# Mutating an antibody Fv against a GYD domain-containing protein

The site on this GYD domain-containing protein from Rhodospirillaceae is chemically mixed. It centers on a helix where lysine, arginine and aspartate lie among small alanines and glycine, with loops and a strand alongside. An antibody binding here has to compensate charged groups for the water they lose while fitting closely against the nonpolar surface between them.

Target sequence: MSKYVFIAKYSIDAIKGMISSPQDRKDAIGKLLSAAGMSMTDCFFSPSSARVVLIAEGPAKARDALVMMIMASGSFDLDSEVIDIVDSDEFIDCMKQAGQLVSAYKAAGQ

Starting Fv: VH: QVQLVQSGAEVKKPGASVKVSCKASGYDFTDGQIHWVRQAPGQGLEWMGWIMPAVGYTNYAQKFQGRVTMTRDTSISTAYMELSRLRSDDTAVYYCARELVIFTLLGYIDDIYWGQGTLVTVSS VL: DIQMTQSPSSLSASVGDRVTITCRASQSIGSLLNWYQQKPGKAPKLLIYAASKLQSGVPSRFSGSGSGTDFTLTISSLQPEDFATYYCQQTKTPYYTFGQGTKVEIK

Structure prediction before any mutation:
Amino acid sequence: MSKYVFIAKYSIDAIKGMISSPQDRKDAIGKLLSAAGMSMTDCFFSPSSARVVLIAEGPAKARDALVMMIMASGSFDLDSEVIDIVDSDEFIDCMKQAGQLVSAYKAAGQ
Amino acid sequence: QVQLVQSGAEVKKPGASVKVSCKASGYDFTDGQIHWVRQAPGQGLEWMGWIMPAVGYTNYAQKFQGRVTMTRDTSISTAYMELSRLRSDDTAVYYCARELVIFTLLGYIDDIYWGQGTLVTVSS
Amino acid sequence: DIQMTQSPSSLSASVGDRVTITCRASQSIGSLLNWYQQKPGKAPKLLIYAASKLQSGVPSRFSGSGSGTDFTLTISSLQPEDFATYYCQQTKTPYYTFGQGTKVEIK
């Protein structure tokens, strides 16, 4: 399973709705992810930037579908981000592979 | 009114495959998901997986990975579950269930409705 | 996978009794829990979603509570049509799991 960080900014209408009816949003977001075939690892909210930060894992097709749903919902600004992430052991493997490619590459001159 | 009507009972021999159908009516078949759940005689409920009819995406329980295939035909609003290499312990009632999750500002609504079940008996 | 354990496995009760059934998750699931009722020879019926929210058409004598790992289904005054098997189900992960069931019997 691949792991992701989702960063989504709430629309003004969503903020107005949340202020008028304050509730814990974490479980609803968790249900959305599980219904989309993803598992939520963690969820954080930034009041200063009107953002939610989700850490989740799942197949790339589920990730892409969730991003499209978020964009179409009207609850979020189109300025949303998805960042693919790996743990430190996977990152070491990436660095080893990159090193093999760098050593095989001949920069200008030979 | 949401309705899920499943195909009739089947008797199979070990090693065969079975394909159970689930015909939906009373809602837009492409909304939500179709789950498959089985129940062996005298036993509890066991989740097998789901399909999203709109796109054909599937998600299978690890136990059934490699043996189960879930498909659909949107033109006739019908979902299918095929289980291969049947064993005697696959004898069960197989249910389809429609789940629609409606995300709201206040949380979510989870609408779940079940088919009548299909008995599959695996015996020599 | 998240394992769901129900208690008790069965119970006997009279019409009018208050009945409680518990469900424990092997790890925190927030409030992402459903309760189902199943009568012999019939498909399950959703009673409660999100741990405490009644499905449309479910009598108000049914209630659910809990969050995290410990959950309770309560029938405030048992009716003759409530004799059935009850299942909890976690929906926190994309791989839903059911509890083993609790059979509620007459007497």

None of these antibodies has been made or assayed, so every structure and binding effect here is a prediction. Residues are numbered sequentially along each chain, without an antibody numbering scheme.

In the starting model, target K31 forms salt bridges with heavy-chain E99 and D110 and hydrogen bonds with light-chain T91 and Y96. CDR-H3 reaches along the helix toward target R25, CDR-H2 meets target A36 and K61, and CDR-L1 lies against target D27. Each mutant is built on the running best, initially this Fv, and compared with it.

## Heavy-chain Y57->W/L106->G

With Y57->W/L106->G, the modelled interaction gets stronger. In CDR-H2, tyrosine rests against target K61, and the larger tryptophan keeps that contact while reaching target A65. In CDR-H3, leucine lies against target Q23, whereas glycine only grazes Q23 and R25.

The indole may cover more nonpolar surface, and glycine may let the loop settle more easily, but their contributions cannot be separated. Both mutations are carried forward.

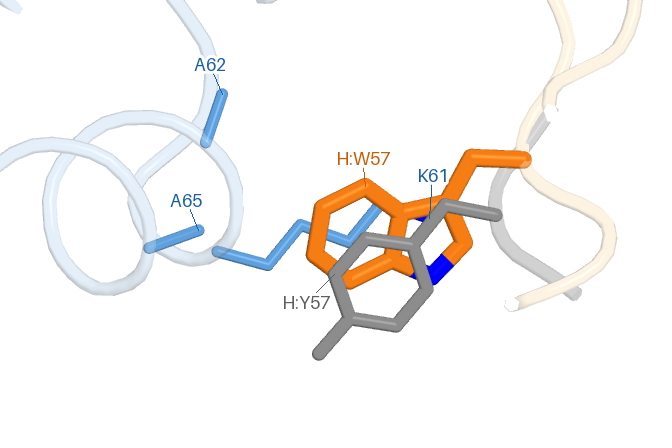
Heavy-chain Y57->W beside target K61, A62 and A65, with the old side chain gray, the new one orange and target residues blue. In every panel, a dashed line is a polar contact in that particular model; the text goes by what most predictions agree on, which may be fewer bonds.

## Light-chain L32->F/T91->S

The L32->F/T91->S mutant makes the modelled interaction much weaker. In the running best, light-chain L32 of CDR-L1 fits against target D27, G30 and K31. T91 of CDR-L3 hydrogen bonds to target K31 and, through its backbone, to S34.

Neither replacement can be placed reliably, so there are no new contacts to interpret. Phenylalanine could be too bulky this close to the helix, but either mutation may be responsible. Both are dropped.

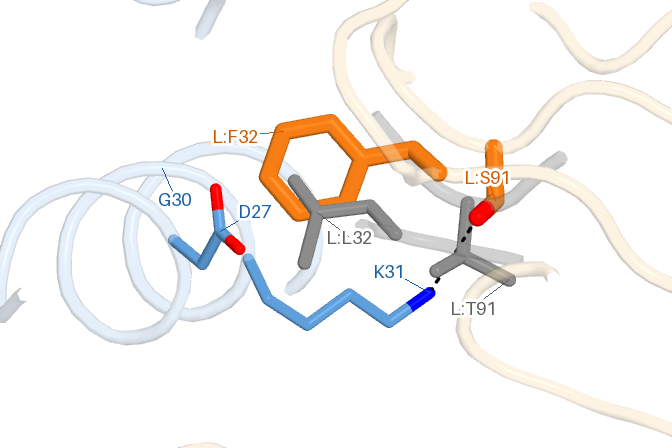
Light-chain L32->F/T91->S with target D27, G30 and K31.

## Heavy-chain L105->D

L105->D strengthens the modelled interaction. In the running best, this CDR-H3 leucine touches target A14 and makes a backbone hydrogen bond to target R25. Aspartate instead forms a salt bridge with R25, and its backbone bonds to target Q23.

Pairing a carboxylate with the arginine appears to outweigh the lost nonpolar contacts, including that between heavy-chain Y108 and target A28. D105 joins the running best.

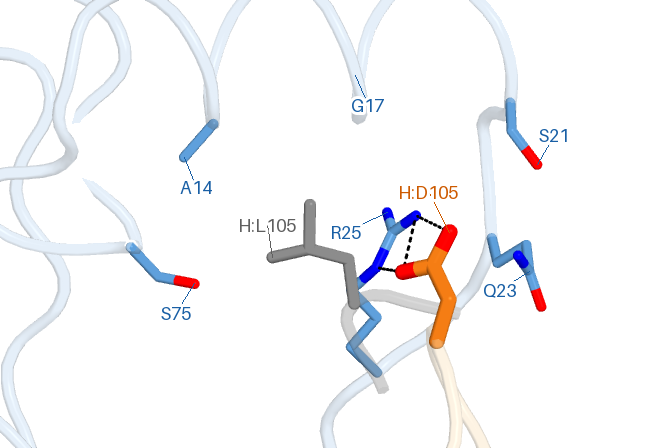
Heavy-chain L105->D among target A14, G17, S21, Q23, R25 and S75.

## Heavy-chain Y108->M

After Y108->M, the modelled interaction is far weaker. Methionine lies against target K31 just as the CDR-H3 tyrosine does, but the salt bridge between heavy-chain D105 and target R25 disappears. A rigid ring may support the loop in a way that a flexible chain cannot. Tyrosine stays.

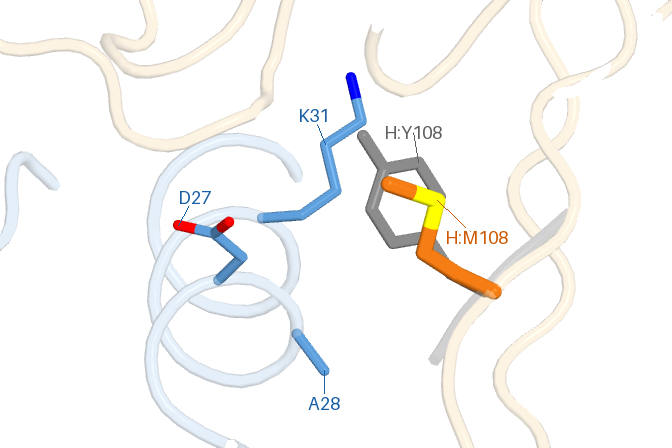
Heavy-chain Y108->M beside target D27, A28 and K31.

## Heavy-chain D105->Y

The modelled interaction weakens sharply with D105->Y. The salt bridge to target R25 and the backbone bond to Q23 give way to contacts with target A14 and G17 and a backbone bond to R25. Heavy-chain Y108 regains target A28, while light-chain K92 loses its hydrogen bond to the target M40 backbone.

The arrangement resembles the earlier one with leucine, suggesting that nonpolar contact here is a poor substitute for charge pairing. Aspartate is retained.

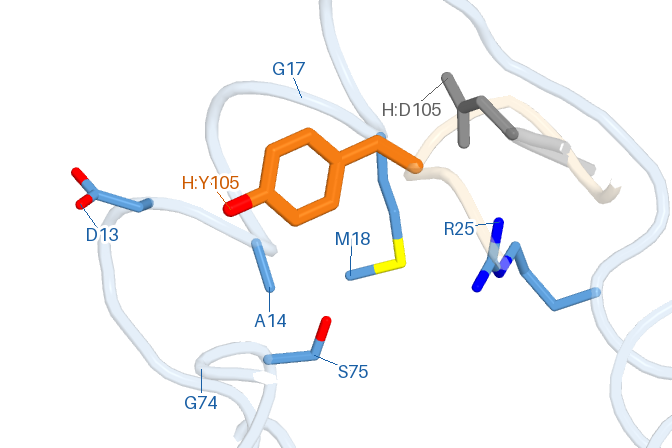
Heavy-chain D105->Y with target D13, A14, G17, M18, R25, G74 and S75.

## Heavy-chain M52->K/Y108->S

Combining M52->K/Y108->S leaves the modelled interaction much weaker. In CDR-H2, methionine's contact with target A36 is replaced by a lysine hydrogen bond to the target A35 backbone, and heavy-chain Q33 loses its own bond to that backbone. Serine at heavy-chain 108 hardly reaches target K31, although light-chain T91 now presses against it.

The salt bridge from heavy-chain D105 to target R25 is lost again. Removing the ring and displacing Q33 are both plausible costs, and neither is isolated. The pair is discarded.

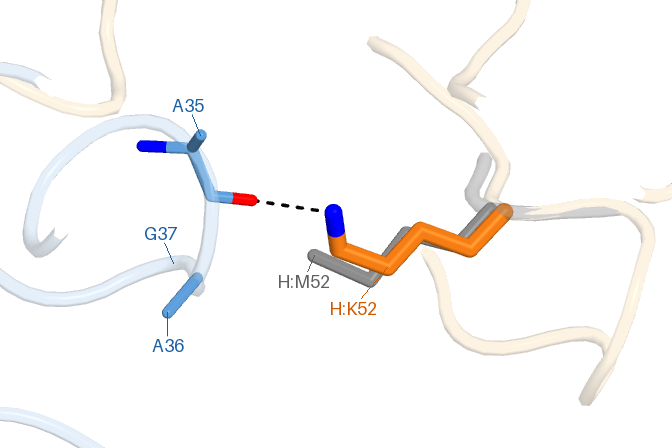
Heavy-chain M52->K near target A35, A36 and G37.

## Heavy-chain F103->T/G106->L

F103->T/G106->L weakens the modelled interaction. The CDR-H3 phenylalanine covers target K31 and L32, whereas threonine reaches only L32. Leucine at 106 recovers its contact with target Q23, but heavy-chain D105 loses its backbone bond to that residue.

Added contacts from heavy-chain Y108 to target A28 and from light-chain T91 to target K31 do not compensate. The cost could come from the missing ring, a less adaptable loop or both. F103 and G106 remain.

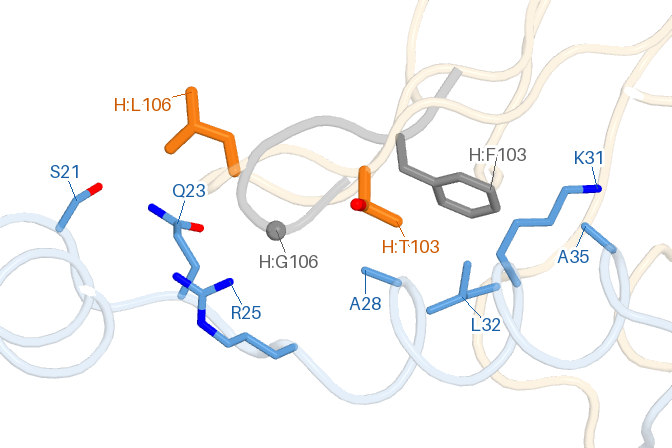
Heavy-chain F103->T/G106->L with target S21, Q23, R25, A28, K31, L32 and A35.

## Heavy-chain Y108->E

With Y108->E, the modelled interaction gets weaker. Glutamate lies against target K31, as tyrosine does, but forms no salt bridge with it. Heavy-chain D105 loses its salt bridge to target R25, and light-chain T91 loses its hydrogen bond to K31.

That lysine already has acidic partners, so another carboxylate probably offers little in exchange for the ring. The mutation is not kept.

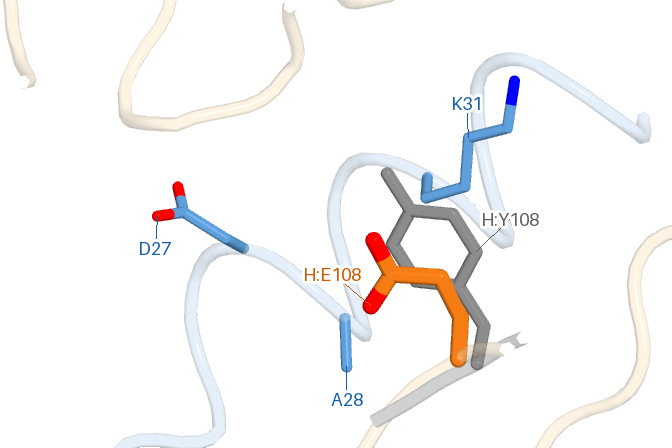
Heavy-chain Y108->E next to target D27, A28 and K31.

## Light-chain T93->S/Y96->H

The CDR-L3 mutant T93->S/Y96->H gives a weaker modelled interaction. Threonine only brushes target S34 and S39, while serine gains a backbone hydrogen bond to S34. Histidine loses the tyrosine's hydrogen bond to target K31 and makes just a glancing contact with S34.

This exchange of hydrogen bonds does not establish which mutation causes the decline. Neither is carried forward.

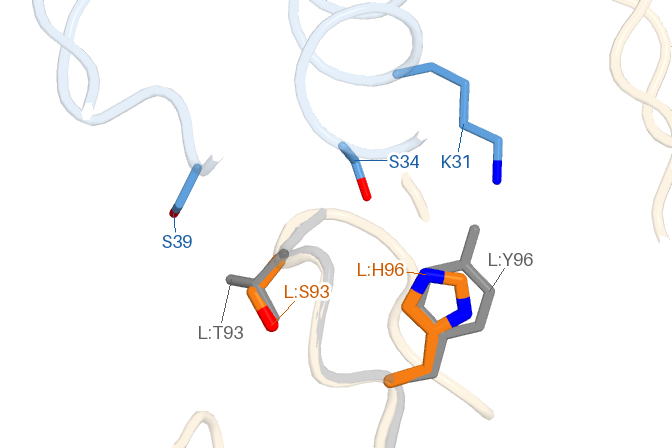
Light-chain T93->S/Y96->H with target K31, S34 and S39.

## Light-chain Y95->Q

Y95->Q leaves the modelled interaction about the same. This CDR-L3 tyrosine only skims target M1, and glutamine has no persistent contact with the target, so there seems to be little to lose. The running best keeps Y95.

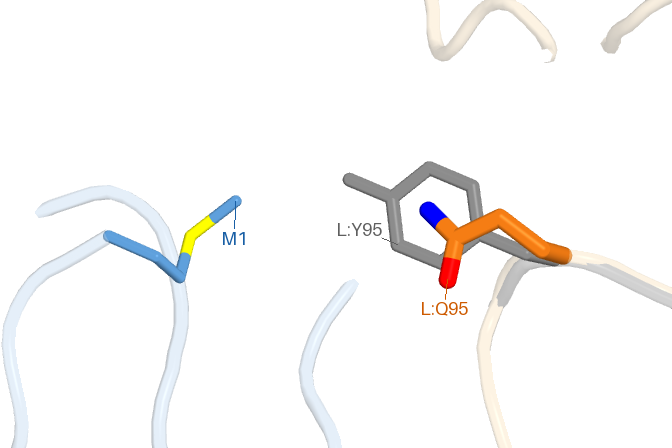
Light-chain Y95->Q near target M1.

## Heavy-chain Y108->F

The modelled interaction is essentially unchanged by Y108->F. Phenylalanine keeps the contact with target K31 and adds one with A28. Since methionine and glutamate also touch K31 yet fare worse, the useful feature appears to be the aromatic ring, with the hydroxyl dispensable. Tyrosine stays in the running best.

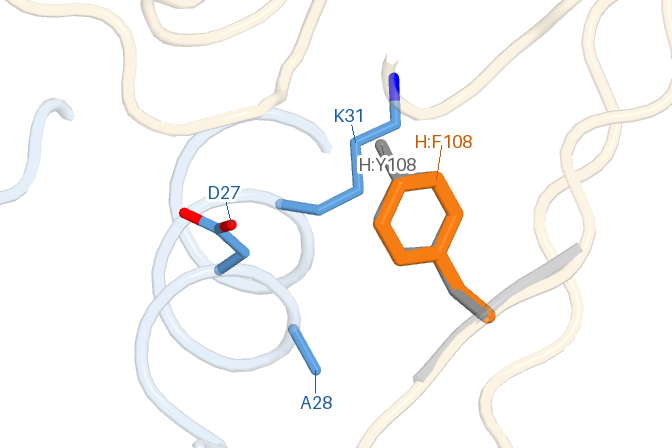
Heavy-chain Y108->F alongside target D27, A28 and K31.

## Light-chain G30->F

G30->F makes the modelled interaction stronger. The CDR-L1 glycine scarcely meets target D27, whereas phenylalanine settles against target K26 on the helix and M40 on the neighboring strand. Light-chain T93 also gains contact with target S39.

The hydrocarbon stem of lysine and the methionine side chain both suit an aromatic ring, which probably covers surface that glycine leaves open. F30 is carried forward.

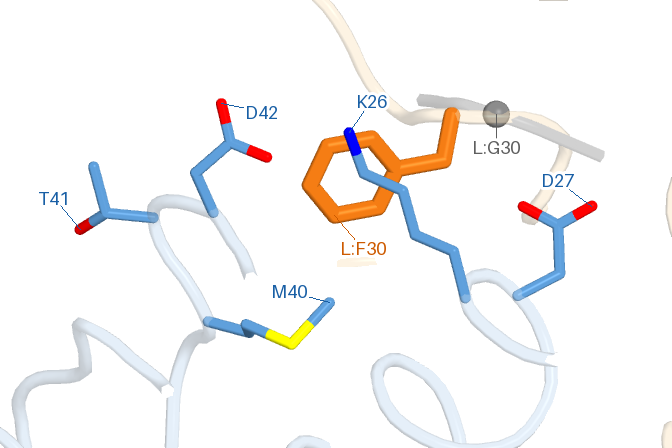
Light-chain G30->F with target K26, D27, M40, T41 and D42.

## Light-chain T91->P

With T91->P, the modelled interaction holds roughly steady. Proline preserves the backbone hydrogen bond to target S34 but has no hydroxyl to offer target K31. Light-chain S31 also loses a hydrogen bond to target D27.

The contacts do not explain why these losses cost so little, though the lysine's remaining partners may suffice. T91 is retained.

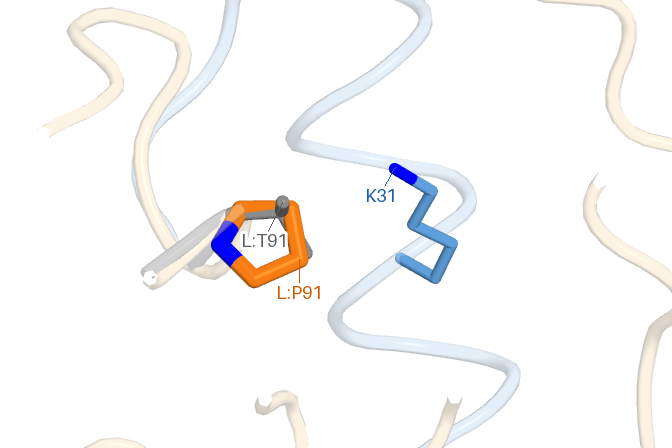
Light-chain T91->P beside target K31.

## Light-chain F30->N

Making F30->N weakens the modelled interaction. Asparagine only grazes target K26, D27 and M40, giving up the ring's close fit, and light-chain T93 loses its contact with target S39. Together with the glycine comparison, this suggests that the position benefits from a large nonpolar side chain. Phenylalanine stays.

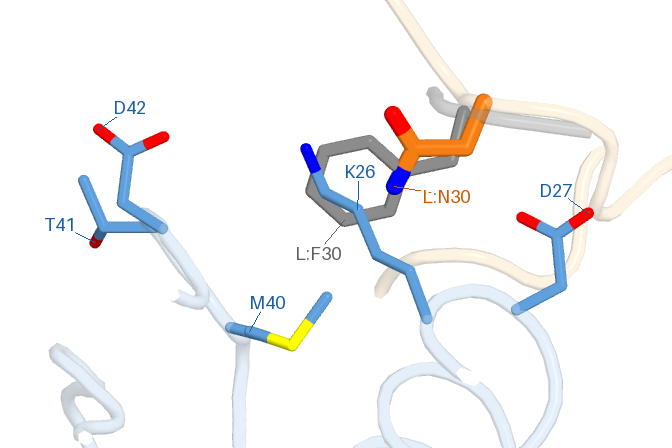
Light-chain F30->N among target K26, D27, M40, T41 and D42.

## Light-chain Y96->T

Y96->T makes little difference to the modelled interaction. The hydrogen bond to target K31 disappears and threonine finds no lasting target contact, while light-chain P94 gains contact with target S34.

The bond therefore looks dispensable here, and its loss alone is unlikely to explain the T93->S/Y96->H result. The running best is unchanged.

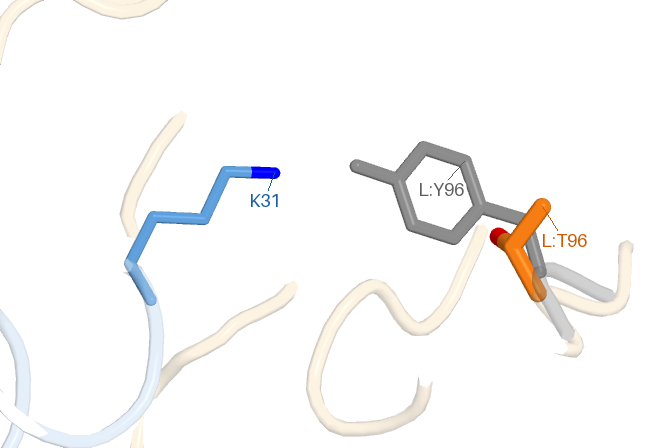
Light-chain Y96->T near target K31.

## The final design

The best design overall carries heavy-chain Y57->W/L105->D/L106->G and light-chain G30->F. Its modelled interaction is much stronger than that of the starting Fv, although the predicted interface is only moderately certain.

Final Fv: VH: QVQLVQSGAEVKKPGASVKVSCKASGYDFTDGQIHWVRQAPGQGLEWMGWIMPAVGWTNYAQKFQGRVTMTRDTSISTAYMELSRLRSDDTAVYYCARELVIFTDGGYIDDIYWGQGTLVTVSS VL: DIQMTQSPSSLSASVGDRVTITCRASQSIFSLLNWYQQKPGKAPKLLIYAASKLQSGVPSRFSGSGSGTDFTLTISSLQPEDFATYYCQQTKTPYYTFGQGTKVEIK

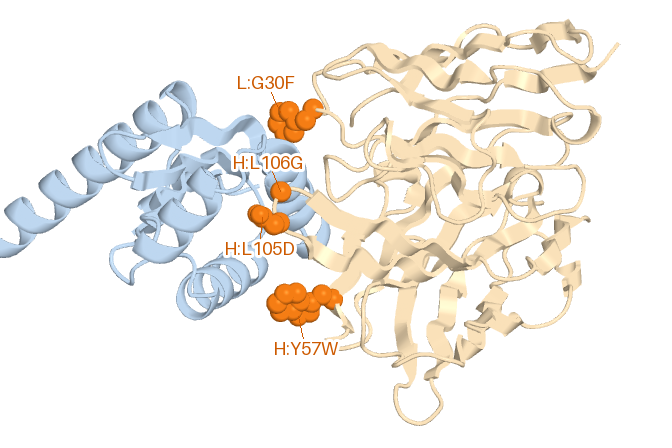
The final complex, with the target pale blue, the Fv pale orange and side chains that differ from the start shown as orange spheres.

## What this target wants from a binder

The predictions favor charged partners for target R25 and K31, with aromatic rings over nearby nonpolar surface. Heavy-chain 105 does best as aspartate, paired with R25. K31 sits between heavy-chain E99 and D110 and is flanked by V101, F103 and Y108, although the first three of these are never varied. Heavy-chain 108 favors tyrosine or phenylalanine, and light-chain 30 favors phenylalanine against target K26 and M40. Heavy-chain W57 and G106 are supported as a pair.

The models argue against leucine or tyrosine at heavy-chain 105, methionine or glutamate at heavy-chain 108, and glycine or asparagine at light-chain 30. Heavy-chain M52 and F103 and light-chain L32 are sensible to preserve, though the evidence comes only from combined mutations. Light-chain 91, 95 and 96 each tolerate the single replacement tried, so an individual hydrogen bond to target K31 appears less important than the charge pairing at R25 and the well-placed rings.